# Side-chain changes in a minibinder against a barstar domain protein

The target was a bacterial barstar (barnase inhibitor) domain-containing protein.

Target sequence: MTYARAVVESARFELDGRRVTGIASFYDELNRALMPNEEWTLGASLDALDDLLYGGIGELAEVTSPIIVMRHHERVREALGVAATRAYYLQKLSHPEVFHVERFRRQLAELDAGRGPTYFDTVCEVFAGHPNVRLVLD

Starting minibinder sequence: MKRKERKELIKKIRKLLRTMEFTEEDEKALEELMGIKFFKSDQEVSDYSDEMLVKLFDKLEEIKKR

Structure prediction before any mutation:
């Protein structure tokens, strides 16, 4: 008997926040948990996260309404906090012919003023843009 | 470019990148155009300048037509 790969309604996936120490390791954890059977890995970018959550990729390809539990989320919040976010913006500002530096200058200024989202906040916003995916901060 | 136009262009580029397959020559050309490693970079499409977005879109459309 041959079965097509089944699409299930819901499934729970865990991200271990204890493994997250910065932006690169956050994406390493995404790949470990959600791409374990793929011959390729997601790039370390919010575009890659957005594509993953859109569906059709990795473990989420088979799940209509996934629940993603971010265990030890305070560690992830800290690892992707103000310091990591500042470093991210400064990296972009060091390559002004490639990147949209006007935007990054504004974002850096807002961050330094205590008003900007951190990288963690932006990750949460990307999840919120996919209403069929439930992010649980545990 | 206007913010709405920029957002629509970014969406088009993302869709092309998800659906296209690239030869080794295509990947080299994209890396050369962008000046950074394109597919293993931690860069997101929305990070690019308006000029870079236009160049990237035009190149992807050229590749798609083959």
């Amino acid at each position: 008997m041959t079965y097509a790969r089944a699409v299930v309604e819901s499934a729970r996936f865990e991200l271990d926040g204890r493994r997250v120490t910065g932006i690169a390791s956050f994406y390493d954890e995404l790949n470990r948990a959600l791409m374990p059977n793929e011959e390729w890995t997601l790039g370390a970018s919010l575009d890659a996260l957005d594509d993953l959550l859109y569906g059709g990729i990795g473990e989420l390809a088979e799940v209509t309404s996934p629940i993603i539990v971010m265990r030890h989320h305070e560690r992830v919040r800290e690892a992707l906090g103000v310091a990591a976010t500042r470093a991210y913006y400064l990296q972009k500002l060091s390559h002004p012919e490639v990147f949209h530096v006007e935007r990054f200058r504004r974002q850096l200024a807002e961050l330094d003023a205590g008003r900007g989202p951190t990288y963690f906040d932006t990750v949460c916003e990307v999840f919120a843009g996919h209403p069929n995916v439930r992010l649980v901060l545990d | 470019m206007k913010r709405k136009e920029r957002k629509e262009l970014i969406k088009k580029i993302r869709k092309l990148l998800r659906t296209m397959e690239f030869t080794e020559e295509d990947e080299k050309a994209l890396e050369e155009l962008m000046g950074i490693k394109f597919f293993k970079s931690d860069q997101e499409v929305s990070d690019y300048s308006d000029e870079m977005l236009v160049k990237l879109f035009d190149k992807l459309e050229e590749i798609k037509k083959r």

All structures and outcomes described here were computed predictions, with nothing measured in a laboratory.

## The binder's loop and first helix

The first design combined Q43F and V45R in the binder's loop. Q43 had hydrogen-bonded to target K92 and rested against F99, while the V45 backbone had bonded to target D47. Predicted binding was weaker. No reliable pose emerged, and neither change could be singled out as the cause.

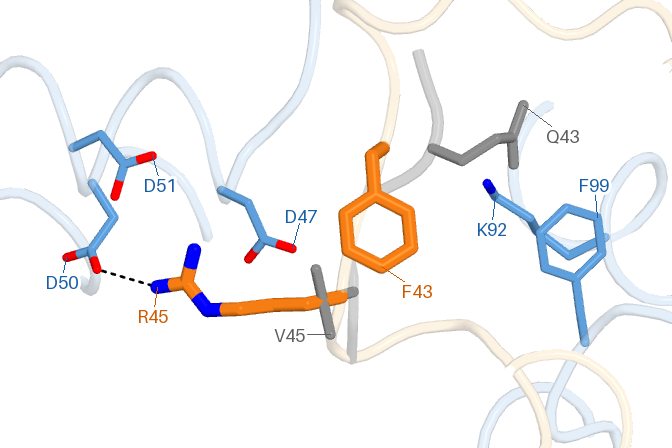
V45R and Q43F are shown with old side chains in gray, new ones in orange, and target D47, D50, D51, K92 and F99 in blue. The close-ups each come from a single predicted structure, whose polar contacts are dashed; the discussion ignores those that don't recur across predictions.

R14M and E44M were next made in the starting sequence. R14, in the first helix, had formed salt bridges with target D47 and D50, and E44 had lain against target S45, L46 and D47. The pair was computed to be unfavorable. The binder could not be placed with confidence, although losing a positive charge opposite two aspartates was a plausible cost.

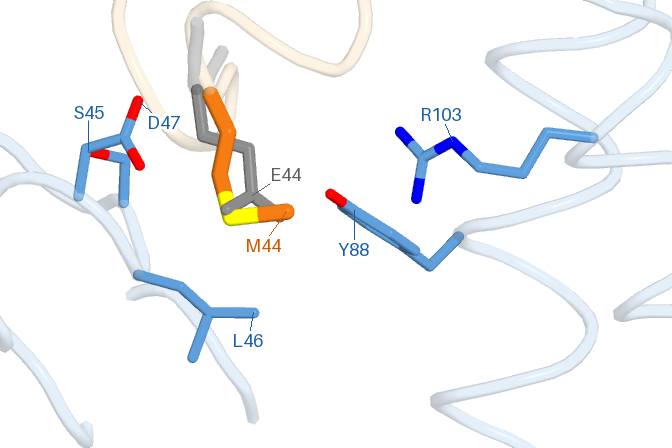
E44M is shown with target S45, L46, D47, Y88 and R103.

Q43V alone replaced the glutamine that had reached target K92 and F99. Predicted binding was essentially unchanged, and the change was not kept. Valine only grazed target S45 and D47, suggesting that the glutamine's contacts were dispensable in this setting.

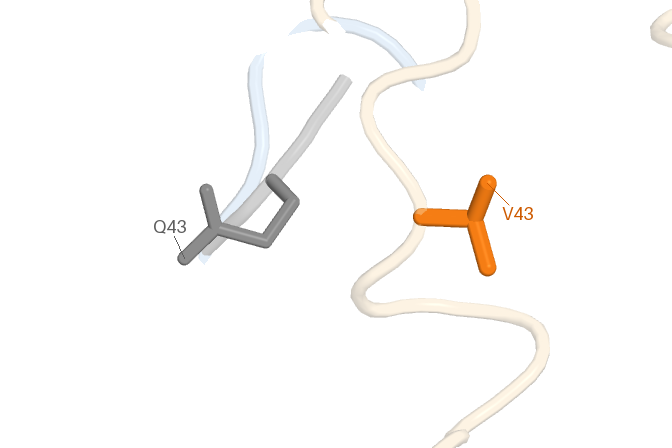
Q43V is shown with the old binder laid onto the new pose.

V45E altered the residue whose backbone bonded to target D47. This design was a poorer predicted binder and had no dependable pose. The added carboxylate may have been repelled by that aspartate.

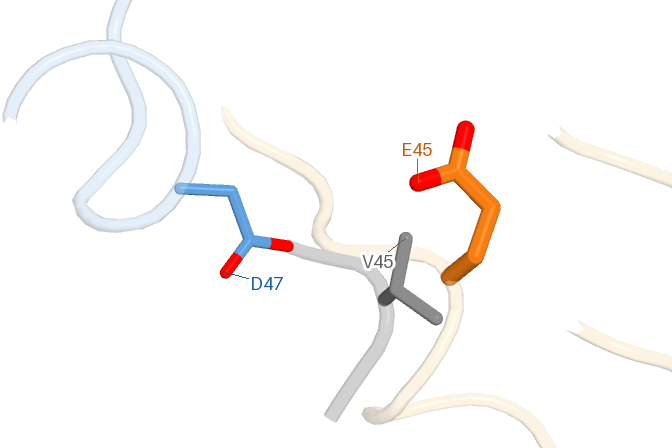
V45E appears beside target D47.

S49F replaced a serine that shared a backbone hydrogen bond with target V98. Predicted binding was much weaker. The pose was uncertain, but a bulky ring may have been hard to accommodate where the two backbones met.

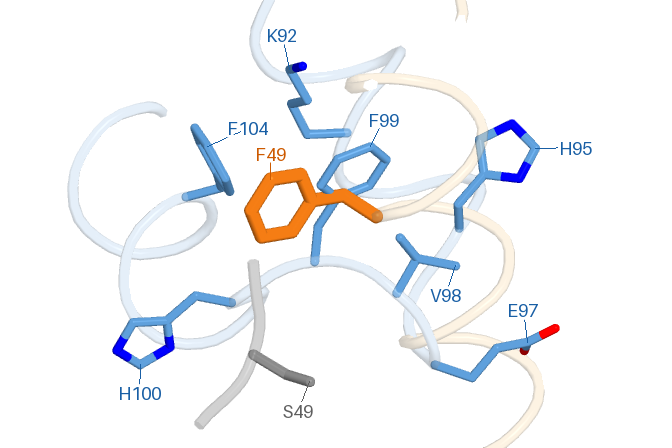
The S49F variant is laid onto the earlier pose, with target K92, H95, E97, V98, F99, H100 and F104.

D47W changed the binder's own D47, which had formed salt bridges with target K92 and R103, hydrogen-bonded to Y88, touched F99 and F104, and paired its backbone with H100. The change was predicted to diminish binding. Tryptophan kept the backbone bond and lay against target R103, F104 and Q107, but this packing apparently could not replace the salt bridges and the bond to Y88.

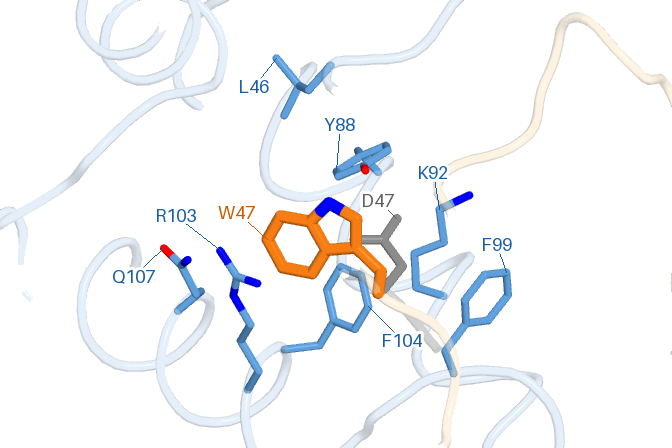
D47W is shown among target L46, Y88, K92, F99, R103, F104 and Q107.

## The edge near target A44 and D51

The starting sequence was still the best design so far when D42T altered a loop residue resting on target A44. The effect was computed to be about neutral. Threonine touched target G43 instead, binder S41 met target W40, and binder E44 traded its proximity to target D47 for a salt bridge with K92, all without a net gain.

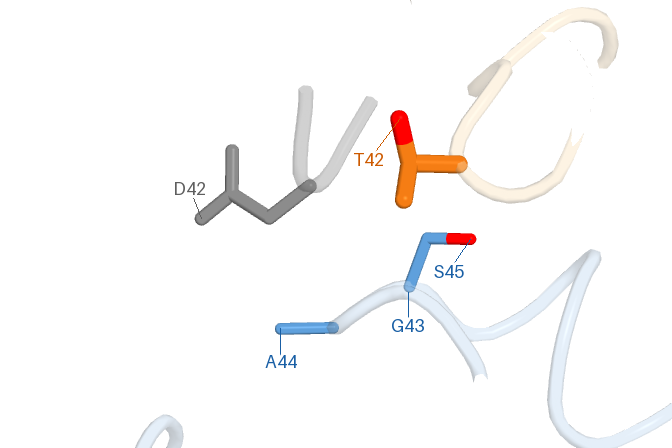
D42T is shown near target G43, A44 and S45, with the old binder laid onto the new pose.

D42I put a hydrophobic residue in place of the same aspartate beside target A44. Predicted binding again held steady. Isoleucine contacted target D51, while binder S41 engaged target W40, L42 and G43. This stretch of loop seemed able to settle in several comparable ways, and neither replacement was retained.

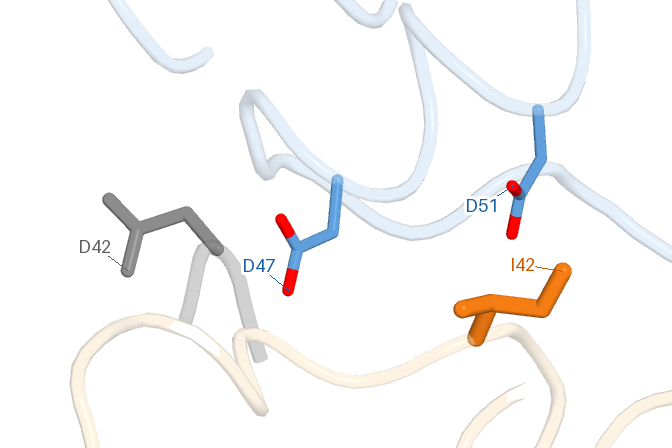
D42I is shown near target D47 and D51, with the old binder superimposed on the new pose.

R18L and V45A changed a helix residue salt-bridged to target D51 and the valine whose backbone bonded to target D47. The design was a comparable predicted binder and was not carried forward. Leucine leaned on target W40, alanine preserved the backbone bond, and binder I36 gained contacts with target H95 and F99. New packing may have offset the lost charge pair.

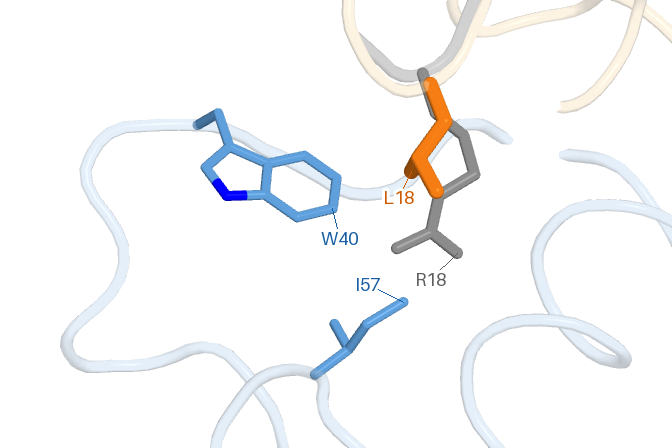
R18L is shown with target W40 and I57, the old binder overlaid on the new pose.

## The loop between target D47 and F99

V45W placed a large ring at the position bonded through its backbone to target D47. Predicted binding was weaker than for the starting sequence. That bond survived, but binder R14 lost its salt bridge to target D50 and binder R6 lost contact with target H100, suggesting that the bulk had shifted the first helix.

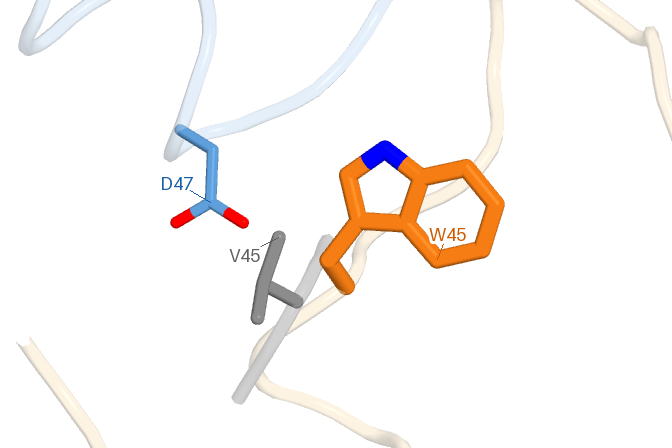
V45W appears next to target D47.

I36V shortened a binder residue touching target V98, while D47Q neutralized the binder aspartate paired with target K92 and R103. Together they were computed to be unfavorable, and no trustworthy pose resulted. Loss of the charge was a likely reason, although I36V was not tested separately.

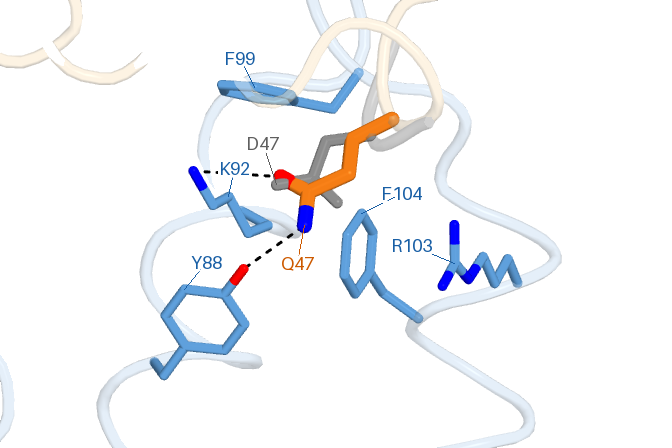
D47Q is shown with target Y88, K92, F99, R103 and F104.

Y48Q removed the binder ring that lay against target V98 and F99. The result was a poorer predicted binder whose placement was uncertain. A flexible, polar glutamine was probably less suited to covering these hydrophobic residues.

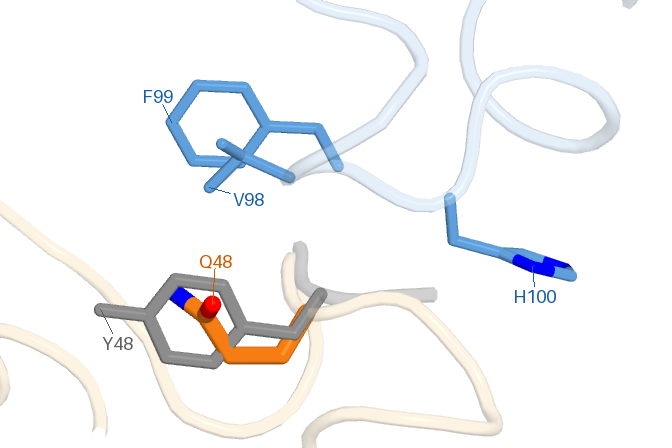
Y48Q is shown with target V98, F99 and H100.

E44N replaced the glutamate that touched target S45, L46 and D47, its charge close to that of the aspartate. Predicted binding was much stronger, and this became the best design so far. Asparagine hydrogen-bonded to the backbone of target L46 and D47 and to Y88, and the backbone of binder S41 gained a bond to target S45. The shorter, neutral amide probably relieved repulsion while fitting the polar groups nearby.

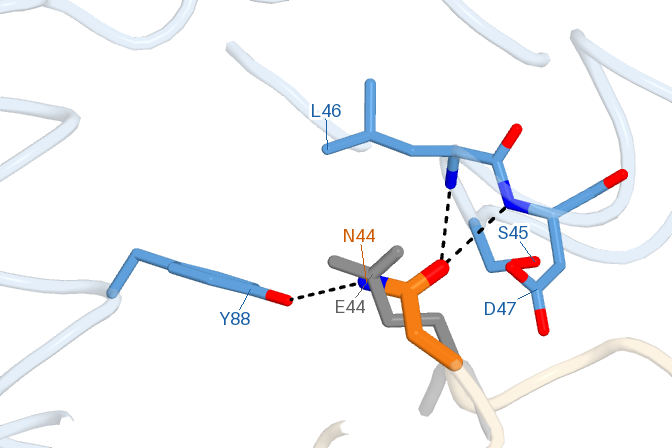
E44N is shown with target S45, L46, D47 and Y88.

With N44 in place, V45T and Y48L changed the residue whose backbone bonded to target D47 and the ring covering target V98 and F99. The pair was predicted to diminish binding sharply. Threonine added a hydrogen bond to target D47, leucine touched only F99, and the backbone bond of binder S41 moved from target S45 to A44. Reduced hydrophobic cover or a shifted loop could have outweighed the added bond.

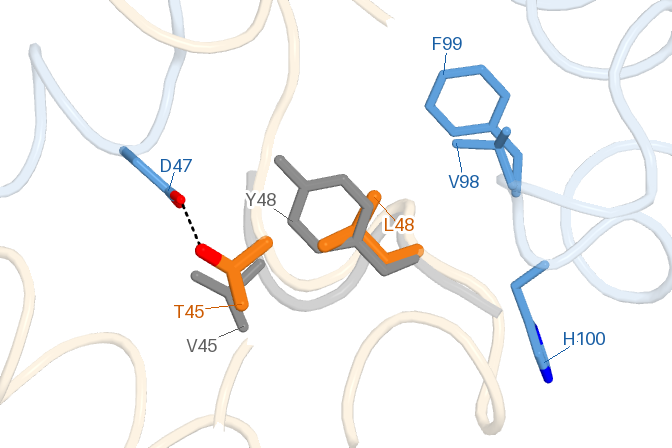
Y48L and V45T are shown with target D47, V98, F99 and H100.

D47E, also made in the E44N design, lengthened the binder acid held by target Y88, K92 and R103. Predicted binding was weaker. Glutamate kept its bonds to Y88 and K92 but lost R103. Binder Q43 also parted from target K92 and F99, and binder N44 lost its bond to target L46. The site therefore seemed to select for length as well as charge.

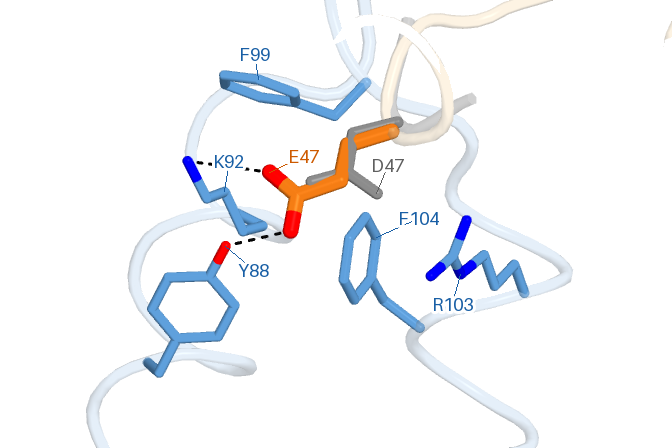
D47E is shown among target Y88, K92, F99, R103 and F104.

## Along target P96 to H100

S41G and S49N changed two serines in the binder's loop. S41 had hydrogen-bonded to target G43 and S45, and S49 to the backbone of target E97 and V98. The pair was predicted to boost binding, and both joined E44N in the best design so far. Glycine kept the backbone bond to target S45, while asparagine bonded to the backbone of target P96, E97 and V98 and nestled against V98 and F99. That broader engagement was a plausible explanation, but a contribution from glycine could not be excluded.

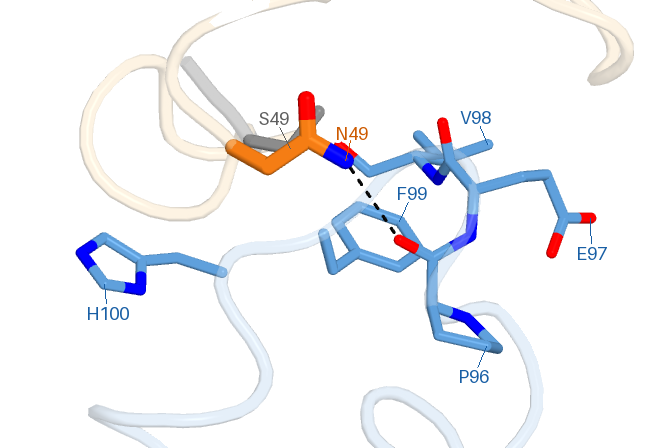
S49N is shown along target P96, E97, V98, F99 and H100.

R6K and Q43I followed on this background. R6 had touched target H100 near the like-charged R103, and Q43 had engaged target K92 and F99. This design was a far poorer predicted binder. Lysine hydrogen-bonded to target H100, and isoleucine merely brushed target S45. Since Q43V had been tolerated earlier, the contacts did not readily explain so large a loss.

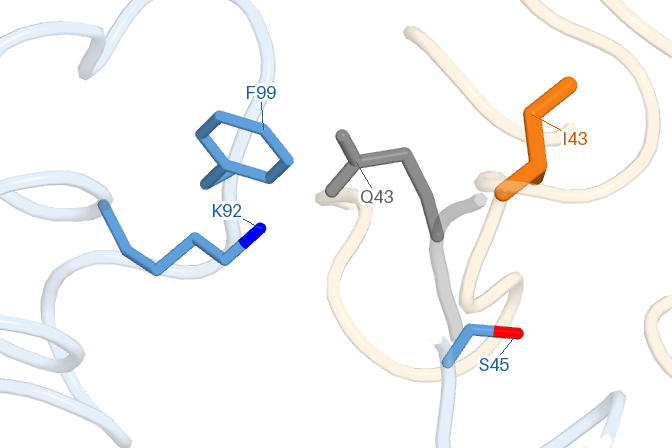
Q43I is shown with target S45, K92 and F99.

Y48L was then made alone in the best design so far, replacing the ring over target V98 and F99. It was computed to be unfavorable. Leucine made only glancing contact with target V98, F99 and H100, and binder D42 lost a hydrogen bond to target A44. Hydrophobic character without the ring's reach was apparently insufficient.

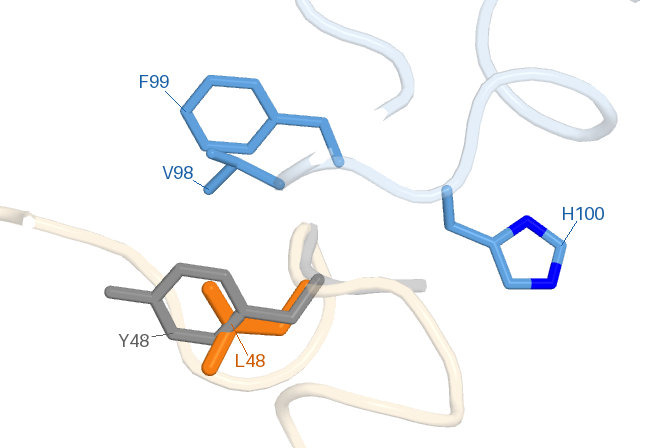
Y48L is shown with target V98, F99 and H100.

I36M and Y48L together changed two binder residues that touched target V98, the tyrosine also reaching F99. Predicted binding was weaker than for the best design so far. Methionine contacted both target residues, but leucine touched only F99, and binder D42 again lost its bond to target A44. Neither the methionine nor a new backbone bond between binder K40 and target G43 seemed to make up for the ring.

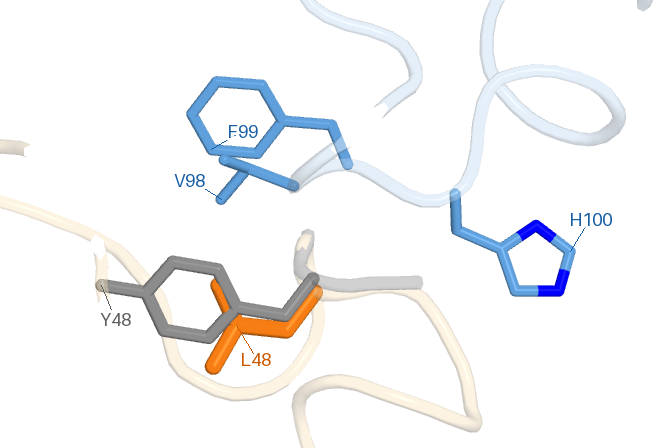
Y48L, here accompanied by I36M, is shown with target V98, F99 and H100.

## The interface as a whole

The best design overall carried S41G, E44N and S49N. It had a confidently modelled interface and was a far better predicted binder than the starting sequence.

Final sequence: MKRKERKELIKKIRKLLRTMEFTEEDEKALEELMGIKFFKGDQNVSDYNDEMLVKLFDKLEEIKKR

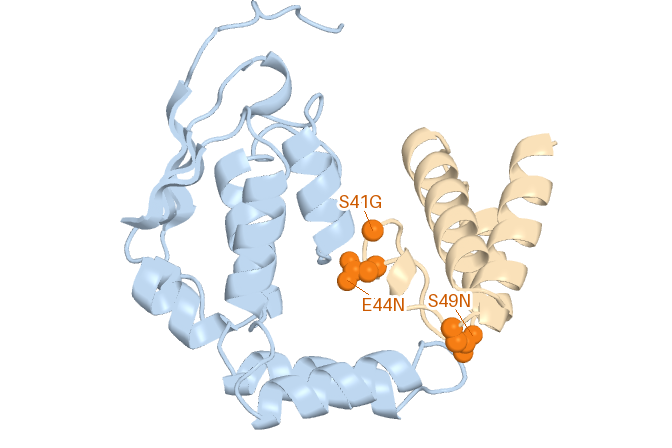
The final complex is shown with the target in pale blue, the binder in pale orange and the side chains that differ from the start as orange spheres.

The predictions favored an interface carried by binder loop positions 44, 47, 48 and 49. The clearest gain came from a short, neutral amide at 44, bonded to the target's backbone and Y88 beside its acidic D47. Binder position 47 did best as aspartate, reaching both target K92 and R103, and position 48 as tyrosine, covering target V98 and F99. Asparagine at 49, introduced with glycine at 41, suited the backbone of target P96 to V98. Binder R14 and R18 complemented target D47, D50 and D51, although neither was changed alone and R18 appeared replaceable.

The predictions disfavored glutamate at binder positions 44 and 45, large rings at 45 and 49, longer or neutral residues at 47, and loss of the ring at 48. Position 42 tolerated both replacements, whereas position 43 accepted valine but fared poorly in two paired changes. Overall, modelled binding favored closely fitting polar groups around the existing tyrosine, and added hydrophobic bulk brought no gain.